Side-chain changes in a helical minibinder against a DUF4251 domain-containing protein

A binder at this site had to cover a stretch of strands and loops where arginines, lysines and amides lie among methionines and a tyrosine. The chemical problem was to bury the nonpolar surface while finding partners for polar groups that would otherwise bind water. The target was a DUF4251 domain-containing protein from Bacteroidota, possibly a single domain of it, and the binder had 67 residues. All structures and binding effects described here were computed, and none was measured.

Target sequence: MITAISLRRLLLPVLLISSFTNLEAQSDTAVVRQQVEARKYTFIAQNAMPMRGRTVQLTSLYDLKITGDSVISALPYYGRAYSAPVNPSENGLNFTSVSFDYQVKYRKKRWEVSIKPKDVQRVSEMNLIIYSNGRASLQVTSNDRQPISFNGVLSSK

Starting binder sequence: DEKEEIREQAYDMIEYFVENQLQGLSREEKREYAENHAEMLRFYFGEDFTEEEMEAIIRELYRQALQ

Predicted starting complex, target first:
Amino acid sequence: MITAISLRRLLLPVLLISSFTNLEAQSDTAVVRQQVEARKYTFIAQNAMPMRGRTVQLTSLYDLKITGDSVISALPYYGRAYSAPVNPSENGLNFTSVSFDYQVKYRKKRWEVSIKPKDVQRVSEMNLIIYSNGRASLQVTSNDRQPISFNGVLSSK
Amino acid sequence: DEKEEIREQAYDMIEYFVENQLQGLSREEKREYAENHAEMLRFYFGEDFTEEEMEAIIRELYRQALQ
């Protein structure tokens, strides 16, 4: 009977779809290790936690890209500044660094990454904690503003 | 095991919020900011926890924020 054959085939695709989505959602230690050690990954910020003020849910694309020899930050800033910027475009955490210290430690089943730009005036350190599932947290320490933290995910690109 | 890491991250985010984002606020402002943080936790972790688990996390947020 055609109906019985169609029912069996319908059940197989549903099971495979569920398995496929679960596999695609998983990150593993080897993938994350390769990205971090190669210095090739993007942190996509999903929320910001300023030192003072409300937690901000981010609805635009804000990210930190590590491209081997560059650190490209396109992140917002919320919080108190110790001095006003002369240029209004300097309100965020927007910069490109091509000279920085990069240190990685794997502890407590996570990567602890320290990035210290040498050619950026307002940012002194970025500390990134990356979990095996691809979730990550970033703390940005500034020379002239209160620190700010972000939570988000690593991108596969 | 992976869920344990995600739960630990959620509680770390609560601790950071309570220790850093509530300084100098009135109790009413702390409640308002905790509500805002709760909305973020639901958005960020909503697919990782059941509704019951998420409500437990949110209850702990309010307990720490308003103690």
């Amino acid at each position: 009977m055609i109906t019985a054959i169609s029912l069996r085939r319908l059940l197989l695709p549903v099971l495979l779809i569920s398995s496929f989505t679960n596999l695609e959602a998983q990150s593993d230690t080897a993938v994350v290790r390769q990205q971090v050690e190669a210095r090739k990954y993007t942190f996509i910020a999903q929320n910001a936690m300023p030192m003072r003020g409300r937690t901000v849910q981010l609805t635009s694309l804000y990210d930190l890209k590590i491209t081997g020899d560059s650190v490209i930050s396109a992140l917002p800033y919320y919080g108190r500044a110790y001095s006003a910027p002369v240029n209004p475009s300097e309100n965020g955490l927007n910069f490109t660094s091509v000279s920085f210290d990069y240190q990685v430690k794997y502890r407590k089943k996570r990567w602890e990454v320290s990035i210290k730009p040498k050619d950026v005036q307002r940012v002194s350190e970025m500390n990134l904690i990356i979990y095996s599932n691809g979730r990550a947290s970033l703390q940005v320490t500034s020379n002239d503003r209160q620190p700010i933290s972000f939570n988000g995910v690593l991108s596969s690109k | 095991d992976e869920k344990e890491e995600i739960r630990e991250q959620a509680y770390d985010m609560i601790e950071y919020f309570v220790e850093n984002q509530l300084q100098g606020l009135s109790r009413e402002e702390k409640r308002e900011y905790a509500e805002n943080h709760a909305e973020m936790l639901r958005f960020y972790f909503g697919e990782d926890f059941t509704e019951e688990e998420m409500e437990a996390i949110i209850r702990e947020l309010y307990r720490q924020a308003l103690q």

The starting model presented two helices. The first ran from target S132 and Y131 toward M49, while the second passed target R54 and T55 and reached R135. Each variant was compared with the working design, meaning the best so far, which was initially the starting binder.

The binder was altered by D1E, Y33F and E39N, and its predicted grip on the target loosened. Binder Y33 had rested against target G53 and R54, whereas D1 and E39 only grazed target K109 and Q57. The variant lost a hydroxyl and a charge, but it could not be placed reliably on the target, so no new contacts were available to explain the result.

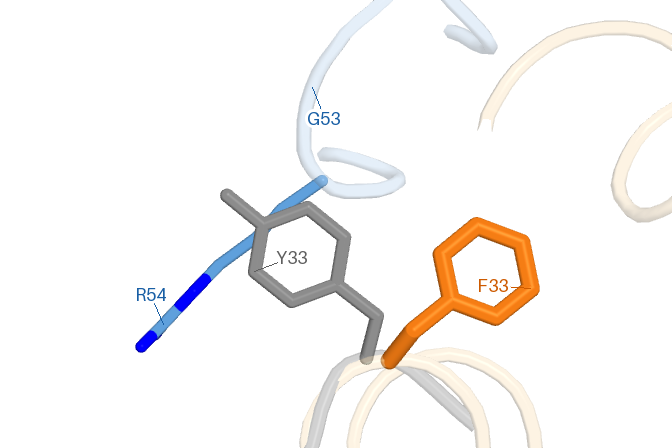
Y33F overlaid on the earlier pose near target G53 and R54, with the old side chain gray, the new one orange and target residues blue. In every panel, a dashed line is a polar contact in that particular model; the text goes by what most predictions agree on, which may be fewer bonds.

The modelled interaction between the target and the Q21I, N36T variant suffered, and its position became uncertain. Binder Q21 had hydrogen-bonded to target T55 and the G53 backbone, and binder N36 to the T55 backbone. Isoleucine cannot make such side-chain bonds and threonine has less reach, which may have weakened the hold on this loop.

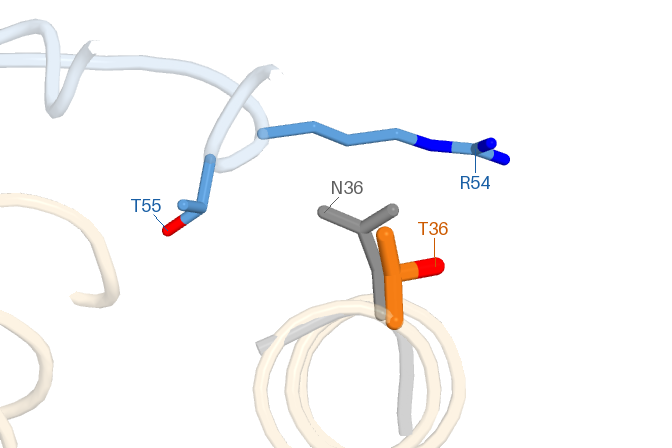
N36T overlaid on the earlier pose, with target R54 and T55.

N20E with E39R was predicted to be unfavorable and gave no dependable binding geometry. Binder N20 had lain at the fringe of target M51 and R52, and binder E39 at that of target Q57. An arginine might be unwelcome near this basic loop, but such faint contacts did not establish a cause.

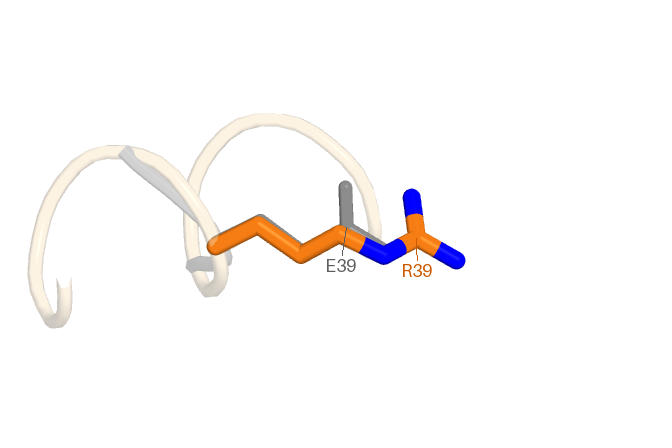
E39R overlaid on the earlier pose, with no target residue close enough to be drawn.

As a result of E2L, E5R and D12W, predicted affinity was lost. Binder E2 had leaned on target N133, E5 had hydrogen-bonded to target S132, and D12 had brushed target R110 and Y131. No clear complex emerged. Removing three acids and adding a base plausibly suited the region around target K109 and R110 poorly.

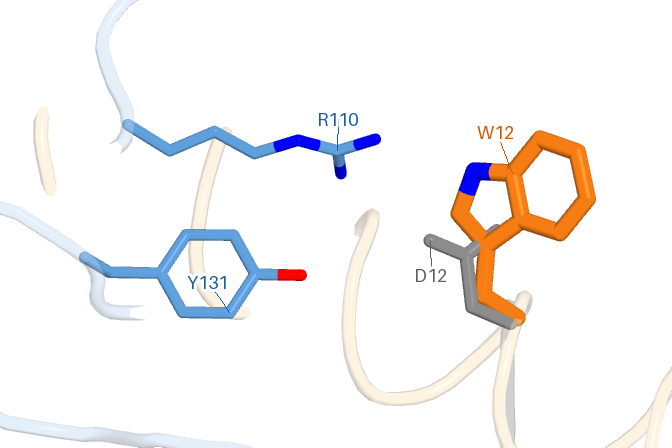
D12W overlaid on the earlier pose, with target R110 and Y131.

In this binder, D12L with N36G reduced computed binding and left the arrangement unresolved. Leucine removed a negative charge near target R110. Glycine, which also tends to destabilize helices, removed the side chain that had lain against target R54. Either could have contributed.

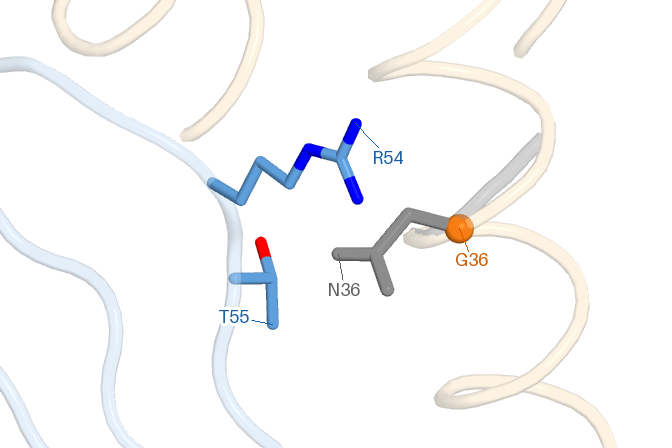
N36G overlaid on the earlier pose, with target R54 and T55.

Swapping in D12S and Y16M gave a binder expected to be weaker, again with no settled placement. Binder Y16 had contacted target M49 and S149 and hydrogen-bonded to the M49 backbone. Methionine offered neither the ring nor the hydroxyl, although its effect could not be separated from the loss of the binder's D12 charge.

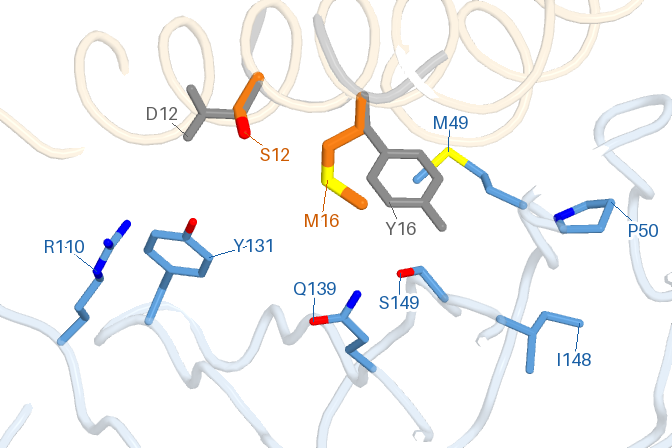
Y16M and D12S overlaid on the earlier pose, with target residues including M49, R110, Y131 and S149.

The binder was next altered by E5D and Y44M, which loosened its modelled grip. Binder Y44 had nestled against target Q46, N151 and G152 and hydrogen-bonded to the G152 backbone. A flexible thioether probably replaced it poorly, and the shorter acid at binder position 5 may have missed target S132. The model was too uncertain to confirm either idea.

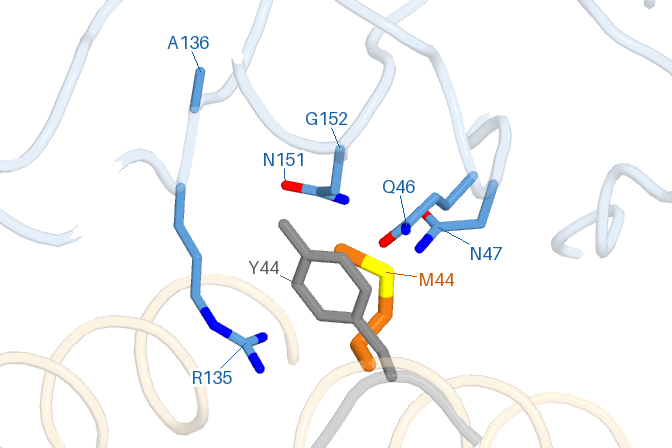
Y44M overlaid on the earlier pose, with target residues including Q46, R135, N151 and G152.

The predicted interaction suffered in the Q21N, Q23F variant, which also lacked a credible pose. Asparagine kept the amide of binder Q21 but may have been too short to reach target G53 and T55. Binder Q23, in a loop, had scarcely met target R52, so its contacts said little about the phenylalanine.

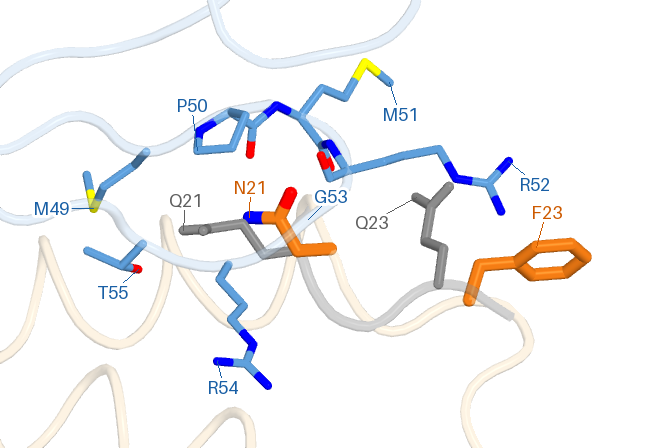
Q21N and Q23F overlaid on the earlier pose, with the target segment from M49 to T55.

E5N alone had essentially no effect on predicted binding. The hydrogen bond from binder E5 to target S132 disappeared, and asparagine only skimmed target K109 and Y131. Neither that bond nor the charge seemed essential in this setting. The starting binder remained the working design.

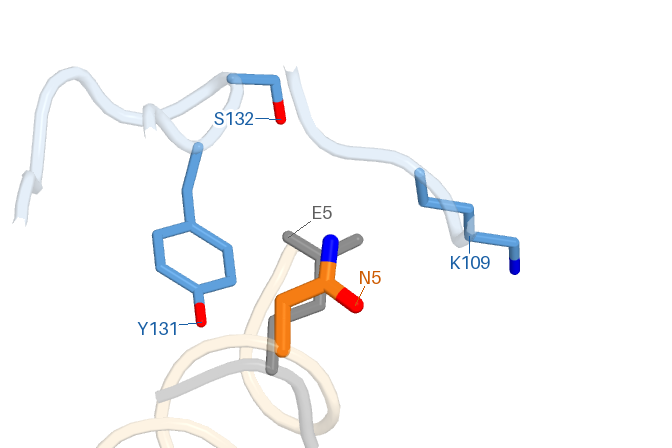
E5N with target K109, Y131 and S132.

As a result of Y16E and E32D, computed affinity fell, and the binder had no well-defined position. Glutamate put a charge where the ring of binder Y16 had covered target M49. Aspartate shortened the acid that had formed a salt bridge with target R54. Both were plausible costs, but neither was tested alone.

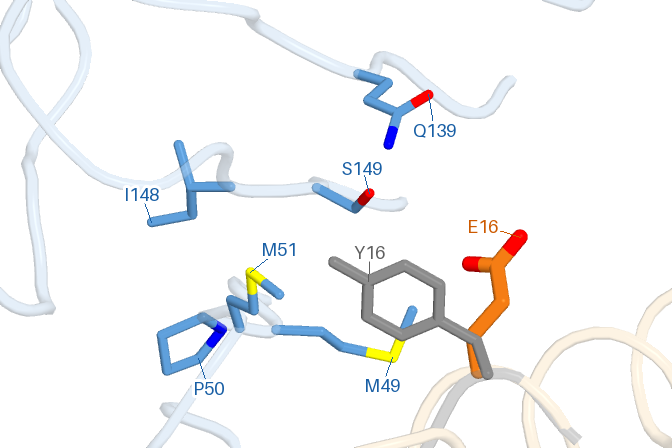
Y16E overlaid on the earlier pose, with target residues including M49, Q139 and S149.

In this binder, E5Q with Q9I greatly boosted predicted binding. Binder Q5 kept the hydrogen bond to target S132 and added contact with N133. Binder Q9 had touched target Y131 and R135, whereas I9 settled on Y131 alone, offering a nonpolar surface that probably suited the ring. Nearby, binder E8 gained a salt bridge to target K109, and binder D12 met target R110 and hydrogen-bonded to Y131. The backbone hydrogen bond from binder Y44 to target R135 was lost. The benefit belonged to the pair, and both changes entered the working design.

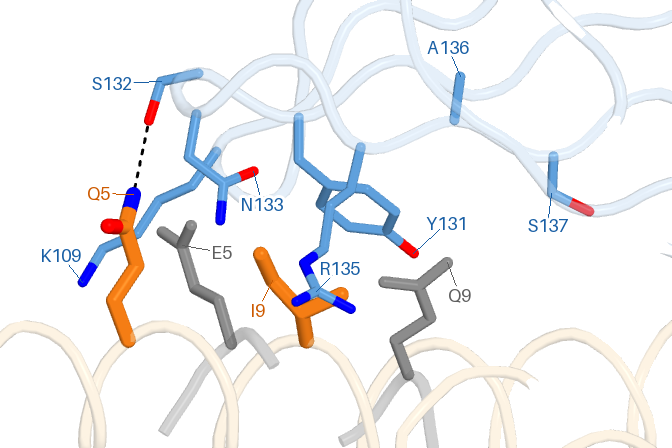
Q9I and E5Q with target residues including Y131, S132, N133 and R135.

Swapping in M13L, F17N and Q21L gave a binder predicted to be stronger still. The working design had by then shifted its contacts, leaving binder Q21 without its hydrogen bonds and only lightly touching the target. L21 lay against target M51 and Q139, apparently a better use of the position. Binder N17 exchanged the phenylalanine's contact with target M49 for a hydrogen bond to Q139, while L13 touched target Y131 more lightly than methionine had. Binder Y16 also reached target Q139 and binder Y44 recovered its bond to target R135, although a salt bridge from binder E29 to target R52 was among the losses. All three changes were carried forward, their separate effects unknown.

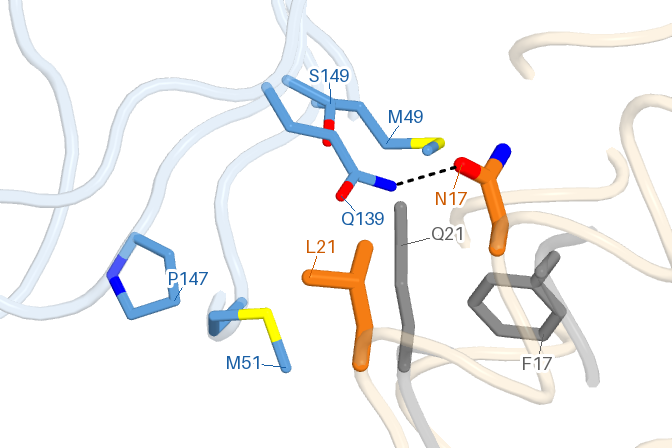
Q21L and F17N with target residues including M49, M51, Q139 and P147.

The binder was then altered by F43L alone, and its predicted grip tightened. Phenylalanine had rested on target Q57, whereas leucine rested on T55, which binder E39 now contacted too. Binder N20 gained a hydrogen bond to target Q139, and binder Y44 lost one to the target A136 backbone. The smaller side chain may have let the second helix sit more comfortably against the loop. F43L joined the working design.

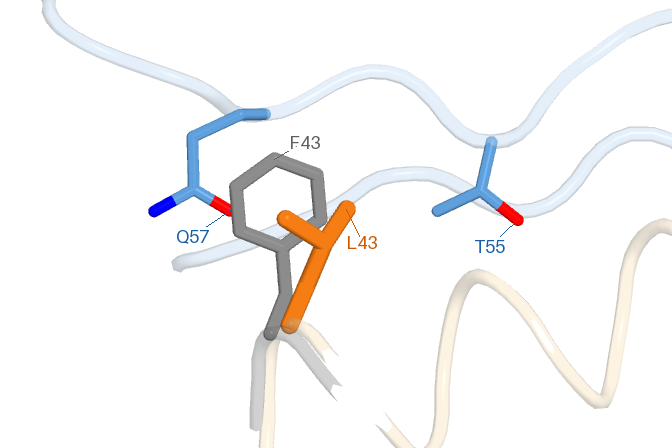
F43L with target T55 and Q57.

The modelled interaction between the target and the E15Y, M40Q, Y44F variant suffered severely. Binder F44 kept the tyrosine's packing but lost the hydrogen bond to the target G152 backbone, presumably made by the hydroxyl. Binder M40 had covered target M49, T55 and N151, whereas Q40 kept only T55 of these, touched N47 and hydrogen-bonded to Q57. Binder E15 had been just within reach of target K108, and Y15 found no lasting partner. Lost nonpolar burial and the missing hydroxyl could both have mattered.

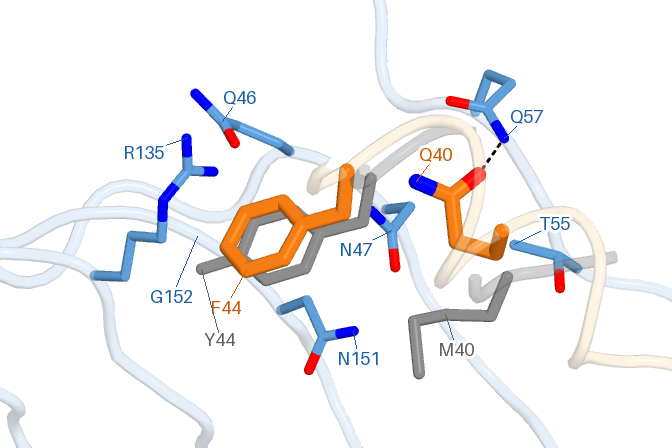
Y44F and M40Q with target residues including N47, T55, Q57, N151 and G152.

Y44Q alone was predicted to be unfavorable. Glutamine hydrogen-bonded to target Q46 and kept both the contact with N151 and the backbone bond to R135, but it no longer packed against R135 or engaged G152. Farther away, binder N20, L21 and E32 each lost an interaction. A new polar bond apparently could not repay the loss of the phenol group.

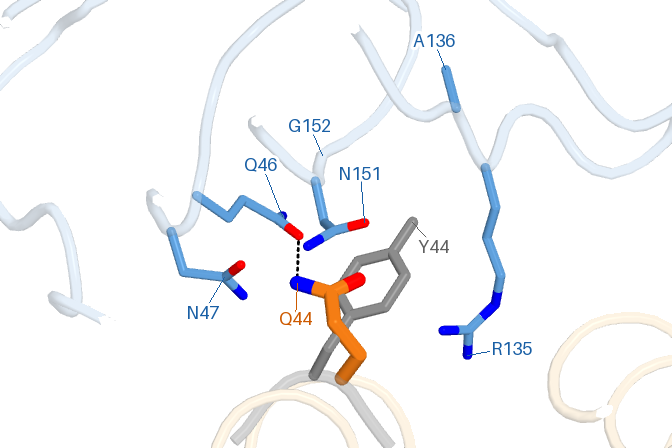
Y44Q with target residues including Q46, R135, N151 and G152.

With L13I and N36G, predicted affinity was neither clearly gained nor lost. Binder I13 retained the leucine's contact with target Y131 and added S137. Binder G36 gave up the hydrogen bond to the target G53 backbone but kept its own backbone bond to T55, which needs no side chain. The bonds from binder N20 to target Q139 and from binder E32 to target G53 also vanished. These losses were either cheap or offset by the isoleucine, and the working design was left unchanged.

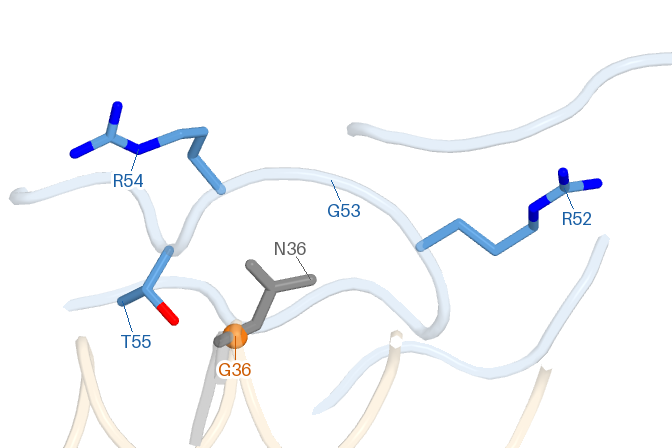
N36G with target R52, G53, R54 and T55.

In this binder, Y44N reduced computed binding. Asparagine hydrogen-bonded to target N47 and preserved the backbone bond to R135, but lost the tyrosine's packing against R135, N151 and G152 and its bond to G152. As with glutamine, a small amide seemed unable to replace the broad ring and its hydroxyl.

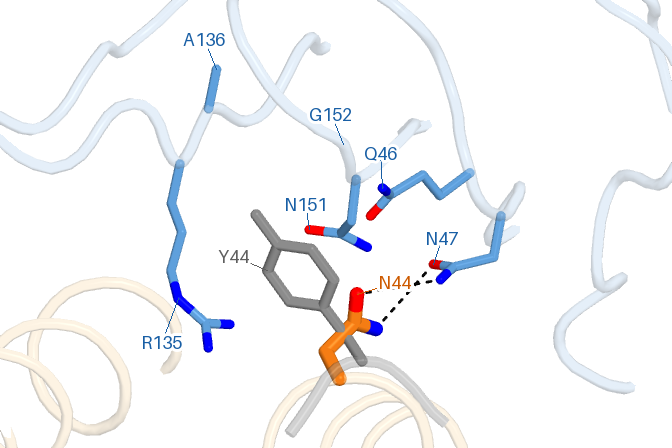
Y44N with target residues including N47, R135, N151 and G152.

The best design overall carried E5Q, Q9I, M13L, F17N, Q21L and F43L. It was predicted to bind far better than the starting binder, through a confidently modelled interface.

Final binder sequence: DEKEQIREIAYDLIEYNVENLLQGLSREEKREYAENHAEMLRLYFGEDFTEEEMEAIIRELYRQALQ

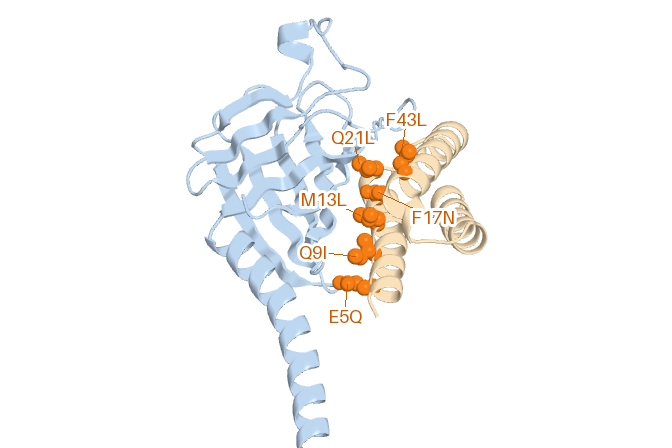
The whole final complex, with the target pale blue, the binder pale orange and side chains that differ from the start as orange spheres.

The predictions favored nonpolar packing bordered by well-placed polar groups. On the binder's first helix, this meant aliphatic residues at 9 and 13 against target Y131, glutamine at 5 beside target S132, and acids at 8 and 12 facing target K109 and R110. Binder Y16, N17 and L21 gathered around target Q139, with the leucine also covering M51. Most of these preferences rested on grouped changes or contacts alone.

On the second helix, the predictions favored methionine at 40 over target M49, T55 and N151, and leucine at 43 beside target T55. Binder acids at 32, 39 and 48 paired with target R52, R54 and R135, respectively. Single changes gave the firmest support to binder L43 and to Y44, whose ring and hydroxyl fitted the patch around target R135, N151 and G152. The predictions argued against small amides at binder position 44 and, less directly, against making position 40 polar, losing the ring at 16, or removing acids that face the target's basic residues.